Researcher: The target is a DUF6855 domain-containing protein from an unclassified Phycicoccus, possibly just one domain of it.

Target sequence: MGAGTKDDPWTLRTPPGSGDYTMYRDDDTDPPQLVCQVGSTRLTYDARVIDDLHAWLREQGDWVPLGSADEQKPAKDGTVEAWARSEGNPLGGWYGLRKGYRGRVGMYLPPLLEELGLAEVEHQPRNNRMRAI

Starting nanobody: QVQLQESGGGLVQAGGSLRLSCAVSGITSRIYVMYWYRQAPGKQRELVAIIFLGGTADYADSAKGRFTISRDNTKNTVYLQMDNLKPEDTAVYYCNAWTVYGRYWGQGTQVTVSS

The predicted pose of the binder on its target:
Amino acid sequence: MGAGTKDDPWTLRTPPGSGDYTMYRDDDTDPPQLVCQVGSTRLTYDARVIDDLHAWLREQGDWVPLGSADEQKPAKDGTVEAWARSEGNPLGGWYGLRKGYRGRVGMYLPPLLEELGLAEVEHQPRNNRMRAI
Amino acid sequence: QVQLQESGGGLVQAGGSLRLSCAVSGITSRIYVMYWYRQAPGKQRELVAIIFLGGTADYADSAKGRFTISRDNTKNTVYLQMDNLKPEDTAVYYCNAWTVYGRYWGQGTQVTVSS
């Protein structure tokens, strides 16, 4: 059980179910950021990504592929990852384009939206999709 | 101004039940997670139960099987049904709401369980 704080983060599993990670909101930043810890790797996202991704998924109206590329490879068009890197999202590509960043929005945000009751997420070994509820 | 108001506390005999409520007002963003905490005299505040917007709940070991958290999203209200109460449950109970932009606390409601 977790409170979503630095000292007591939420525990989540990746969409395939192959890895565990933690997430909390860092209130010491303005705007607030989600801090995602995957093993020894720390990833950050602007916390508004929860609302922004959900709104975008509602506009799609159907299942959307998550995407599998890391920050060093192009994201496939039409995926959550491609949206997260695009100039067309509300932050103009911030969600996955930070220098030195190795995290992926399409890997670590869908399980959170599922836990919050905002989205359905597939849990296959690969090629997972999500849609807004 | 965001306000969280707990109610439903009081004095109850061991083995009894209470239902706590916490109503949230003045908030314009979604409340993604709601919590109950408690603090007994001389003790640290401890997490009792969590409920997510989608209805998934989790509990501290001390509460499992006796307490049930629920929420009414249309009223922005969280509840804690407490059954089979024990003197060890005596504490001030606090609700807490998590949003993208802030984490908000209530003032607390006293629960006292007599033997």
């Amino acid at each position: 059980m977790g409170a979503g704080t630095k000292d007591d983060p939420w525990t989540l599993r990746t969409p395939p179910g192959s890895g565990d990670y933690t997430m909390y909101r860092d209130d010491d930043t303005d705007p607030p950021q989600l801090v995602c810890q995957v093993g020894s790797t720390r990833l950050t996202y602007d916390a508004r990504v929860i609302d922004d991704l959900h709104a975008w998924l509602r506009e799609q109206g159907d299942w959307v592929p998550l995407g599998s590329a890391d920050e060093q490879k192009p994201a496939k068009d039409g995926t959550v990852e491609a949206w997260a890197r695009s100039e067309g999202n509300p932050l103009g590509g911030w969600y996955g384009l930070r220098k030195g960043y190795r995290g992926r929005v399409g890997m670590y945000l869908p399980p959170l939206l599922e836990e919050l009751g905002l989205a359905e997420v597939e849990h296959q070994p690969r090629n997972n999709r999500m849609r807004a509820i | 101004q965001v306000q969280l108001q707990e109610s439903g506390g009081g004095l109850v005999q061991a083995g009894g039940s209470l239902r706590l409520s916490c109503a949230v007002s003045g908030i314009t963003s979604r409340i993604y997670v709601m919590y109950w905490y408690r603090q007994a005299p001389g003790k640290q505040r401890e997490l009792v139960a969590i409920i997510f917007l989608g209805g998934t709940a989790d509990y501290a070991d001390s509460a499992k099987g006796r307490f049930t958290i629920s929420r009414d999203n249309t009223k922005n209200t969280v509840y804690l049904q407490m059954d089979n109460l024990k003197p060890e449950d005596t504490a001030v109970y606090y609700c807490n709401a998590w949003t993208v932009y802030g984490r908000y606390w209530g003032q607390g409601t006293q629960v006292t369980v007599s033997s």

Where is the binding site?

Modeller: It spans the target's N-terminal loop, Met1 to Ala3, strand residues including Trp10 and Arg25, and helical patches around Ile50 and Leu116. All structures and binding effects here are computed, not measured. Numbering is sequential along each chain, with no antibody scheme, and residues belong to the nanobody unless marked as the target's.

Researcher: What does Tyr35 to Phe do in CDR1?

Modeller: It is predicted to weaken binding relative to the incumbent, the best design so far. Both rings rest against target Ala3, but Phe lacks the hydroxyl that hydrogen-bonds to its backbone, which probably explains the loss.

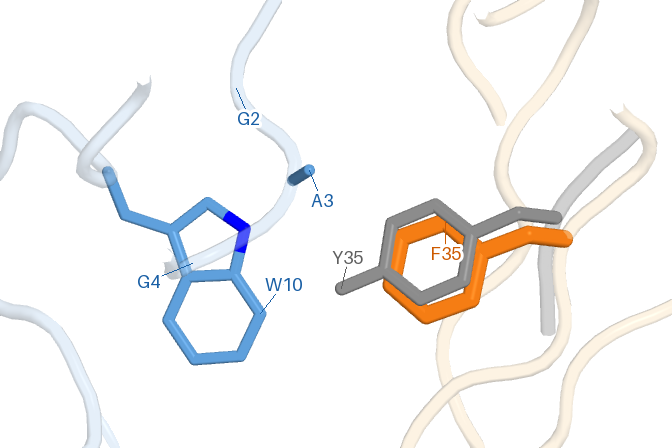
Tyr35 to Phe, with the old side chain gray, the new one orange, and target Gly2, Ala3, Gly4 and Trp10 blue. Each close-up shows one of several predicted models, with close polar atoms joined by dashes; the text counts only contacts that most of the models share.

Researcher: And Tyr101 to Leu in CDR3?

Modeller: Predicted binding is about the same, so the incumbent stays. Tyr only grazes target Arg25, Pro32 and Arg48, and Leu just Pro32, suggesting little is at stake here.

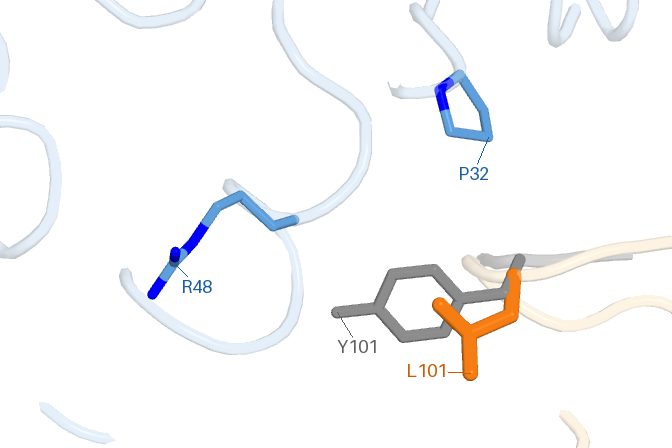
Tyr101 to Leu, with target Pro32 and Arg48.

Researcher: What about Tyr35 to Trp?

Modeller: This mutation is predicted to be very harmful. Tyr fits against target Ala3 and bonds to its backbone, whereas the Trp variant cannot be placed reliably. The larger ring may not fit, but that is conjecture.

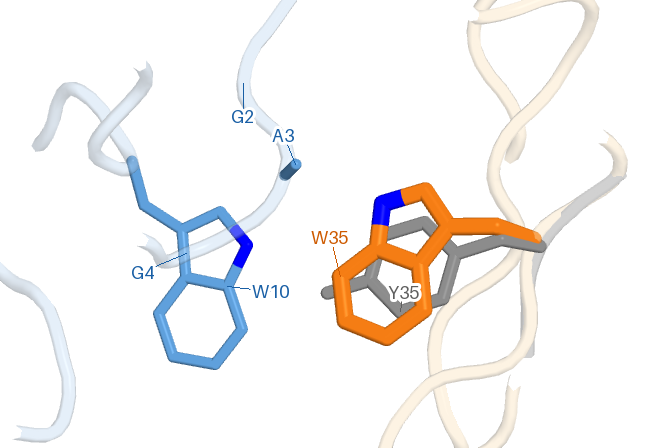
Tyr35 to Trp laid onto the earlier design's pose, with target Gly2, Ala3, Gly4 and Trp10.

Researcher: How does Gly54 to Asn fare in CDR2?

Modeller: It is predicted to weaken binding greatly. Gly54 makes a backbone-to-backbone hydrogen bond with target Leu116, while the variant has no dependable pose. Glycine may allow a close approach that a side chain obstructs.

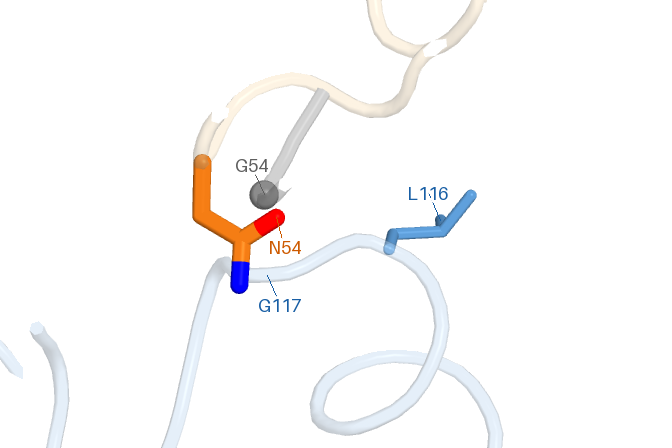
Gly54 to Asn, with target Leu116 and Gly117.

Researcher: And its neighbour, Leu53 to Ile?

Modeller: That is predicted to strengthen binding, and the variant becomes the incumbent. Leu only brushes target Leu116 and Leu118, while Ile settles against Leu116. Branching nearer the backbone may suit this hydrophobic patch. Tyr32 also gains packing against target Asp51.

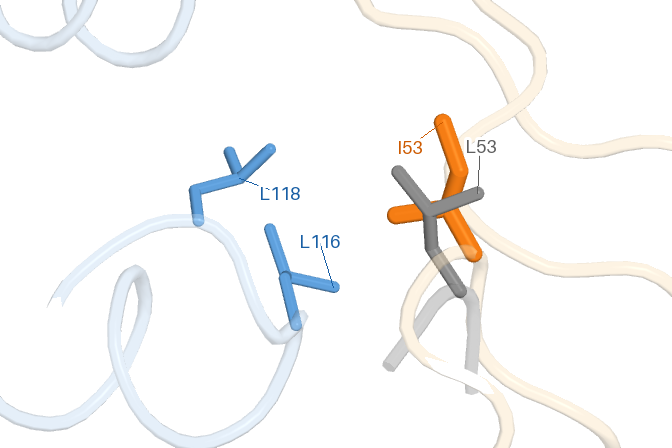
Leu53 to Ile, with target Leu116 and Leu118.

Researcher: What happens with Ile50 to Tyr in CDR2?

Modeller: The mutation is predicted to be very helpful and is carried forward. Ile contacts only target Met1. Tyr lies along target Met1, Gly2 and Ala3, hydrogen-bonding to the backbone of the latter two. A long ring with a polar tip seems well matched to this loop's accessible backbone. Contacts also shift elsewhere: Thr56 gains target Met1, for example, while Val33 loses target Trp10.

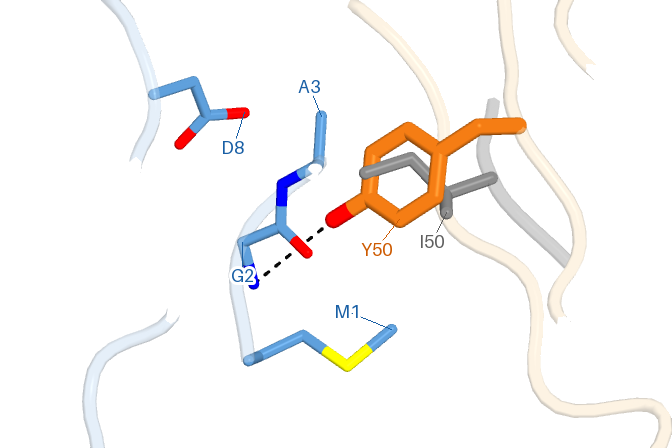
Ile50 to Tyr, with target Met1, Gly2, Ala3 and Asp8.

Researcher: How about Arg103 to Leu in CDR3?

Modeller: It is predicted to strengthen binding and joins the incumbent. Arg forms a salt bridge with target Asp27. Leu gives that up but packs against both target Asp27 and Arg25. Removing a positive charge near that arginine, together with the extra packing, may outweigh the loss. Meanwhile Tyr32 regains contact with target Leu116, and Tyr50 loses its hydrogen bond to target Ala3.

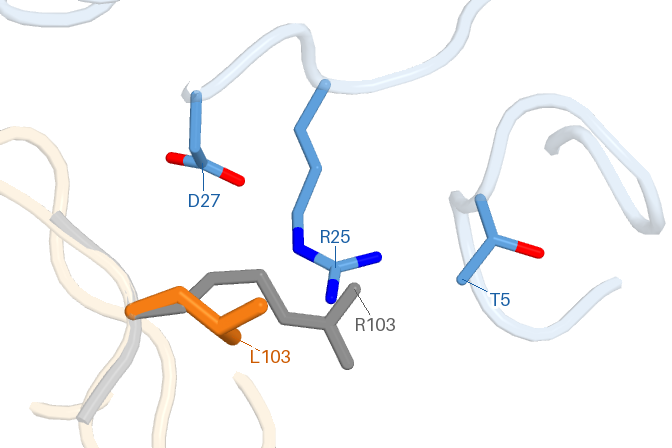
Arg103 to Leu, with target Thr5, Arg25 and Asp27.

Researcher: What does the trial of Asp58 to Met in CDR2 show?

Modeller: This one is predicted to be harmful. Met packs against target Met1, which Asp hardly reaches, but Tyr50 loses its own contact there and Tyr32 loses target Leu116. The new contact may displace more useful ones.

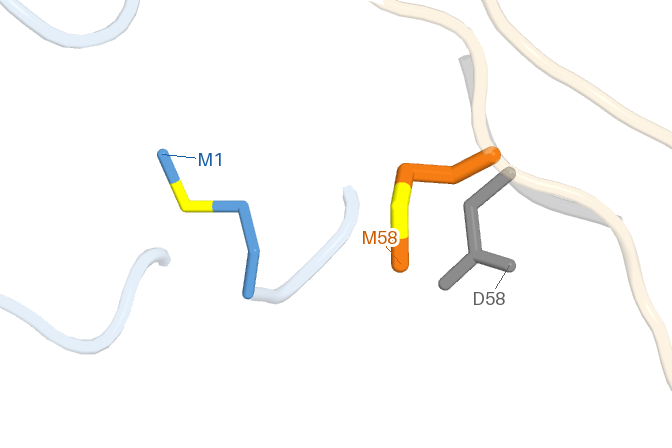
Asp58 to Met, with target Met1.

Researcher: And Ala57 to Met beside it?

Modeller: It is predicted to be harmless, but brings no gain and is not kept. Either side chain only skims target Met1, although Phe52 loses its packing on that residue.

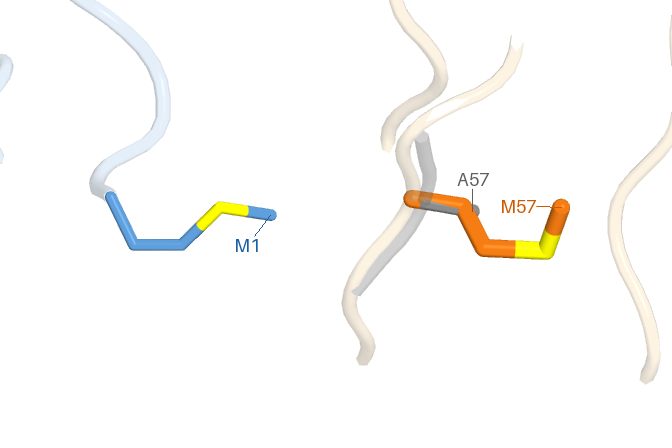
Ala57 to Met, with target Met1.

Researcher: What follows from Tyr50 to Asn?

Modeller: Binding is predicted to weaken sharply. Asn makes no lasting target contact, giving up Tyr's hold on target Met1 to Ala3, and the pose shifts. It is probably too short to reach the loop. New interactions, including a salt bridge from Arg30 to target Asp51, apparently cannot compensate.

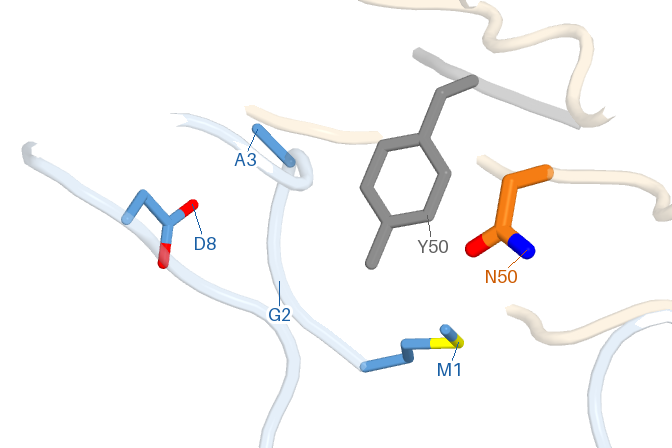
Tyr50 to Asn, with target Met1, Gly2, Ala3 and Asp8.

Researcher: How does Ile53 to Phe do?

Modeller: It is predicted to weaken binding. In the incumbent, Ile packs against both target Leu116 and Leu118. Phe keeps the latter but trades packing on the former for a backbone hydrogen bond. Since Leu, Ile and Phe are all hydrophobic, shape probably separates them.

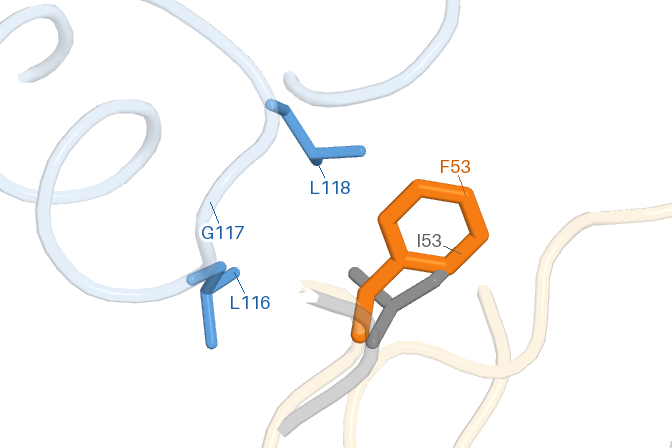
Ile53 to Phe, with target Leu116, Gly117 and Leu118.

Researcher: And Tyr101 to Arg?

Modeller: The change is predicted to be neutral, so Tyr stays. Tyr lightly touches target Pro32 and Asp51, and Arg only Pro32. As with Leu, this side chain appears peripheral.

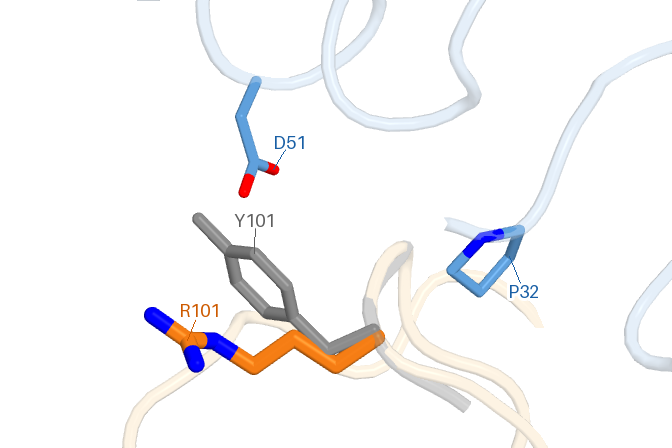
Tyr101 to Arg, with target Pro32 and Asp51.

Researcher: What about Tyr50 to Leu?

Modeller: That is predicted to be harmful, though less so than Asn. Leu merely grazes target Gly2 and Ala3, losing the packing on target Met1 and the backbone hydrogen bond. Hydrophobicity alone seems a poor substitute for Tyr's reach and hydroxyl.

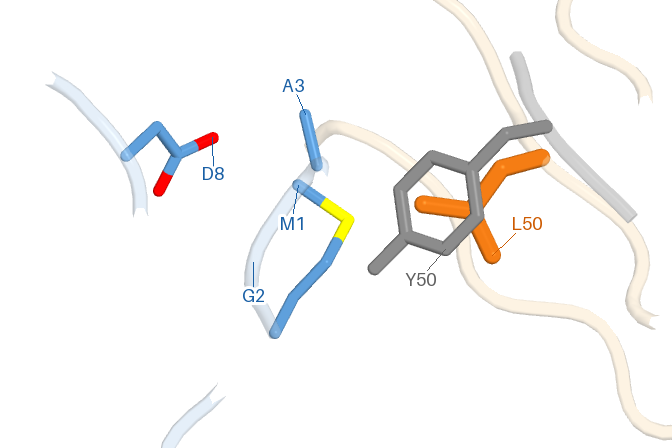
Tyr50 to Leu, with target Met1, Gly2, Ala3 and Asp8.

Researcher: What does Gly54 to Asn do in the present incumbent?

Modeller: It is predicted to weaken binding. Asn lies against target Leu116 and Gly117, but Gly's backbone hydrogen bond disappears and Ile53 loses target Leu118. This supports the idea that the loop needs to sit close.

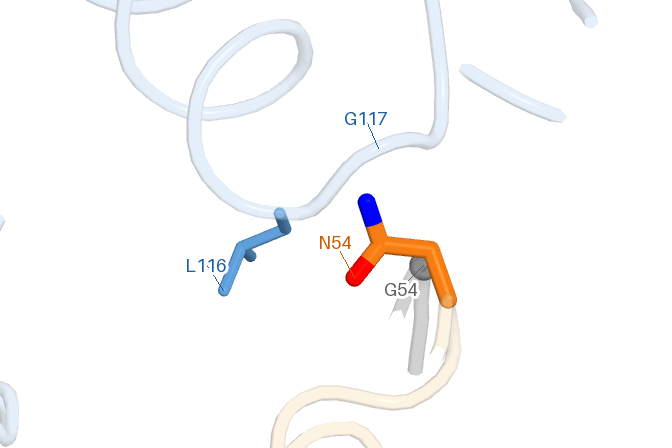
Gly54 to Asn, with target Leu116 and Gly117.

Researcher: And Phe52 to Trp in CDR2?

Modeller: The mutation is predicted to be very harmful. Phe contacts target Met1, Trp10, Glu115 and Leu116, and Trp keeps all but Glu115. Its neighbours suffer too: Tyr50 loses target Met1, Ile53 loses target Leu118, and Gly54 loses its backbone bond. Although Tyr50 regains a hydrogen bond to target Ala3, the larger ring plausibly pushes CDR2 out of place.

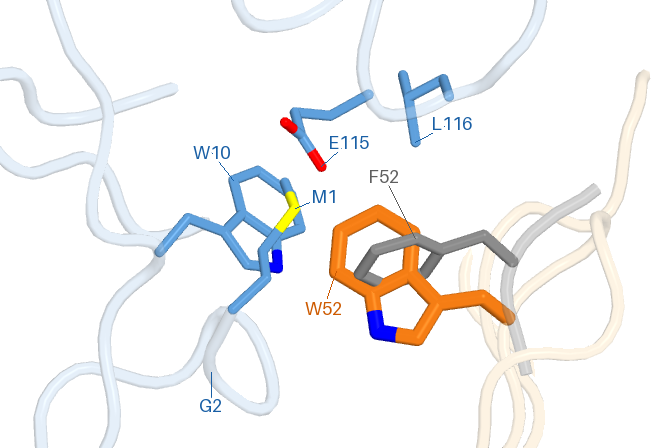
Phe52 to Trp, with target Met1, Gly2, Trp10, Glu115 and Leu116.

Researcher: Which design is best overall?

Modeller: The one combining Leu53 to Ile, Ile50 to Tyr and Arg103 to Leu. It is predicted to bind far better than the start, and its interface is modelled with confidence.

Final sequence: QVQLQESGGGLVQAGGSLRLSCAVSGITSRIYVMYWYRQAPGKQRELVAYIFIGGTADYADSAKGRFTISRDNTKNTVYLQMDNLKPEDTAVYYCNAWTVYGLYWGQGTQVTVSS

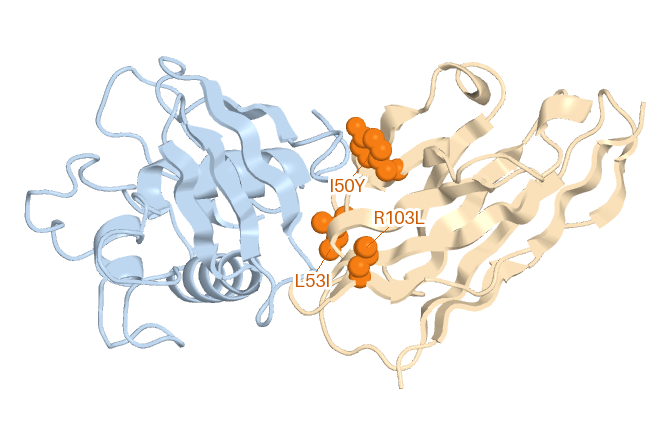
The final complex, with the target pale blue, the binder pale orange and side chains that differ from the start as orange spheres.

Researcher: What does this target want from a binder?

Modeller: The predictions favor tyrosines at 35 and 50, whose rings pack against the target's N-terminal loop while their hydroxyls bond to its backbone. Around target Leu116 they favor a close fit from Phe52, branched Ile53 and Gly54, which has no side chain. At 103, beside target Arg25, they prefer uncharged Leu to Arg.

Tyr32, Trp98 and Val100 also carry the modelled interface, placing aromatic or hydrophobic side chains around target Ile50, though no trial tests them. Positions 57 and 101 appear indifferent to the mutations tried.

The predictions argue against bulkier residues at 35, 52, 53 and 54, against removing either tyrosine hydroxyl, and against adding a contact, as Met58 does, at the expense of existing ones.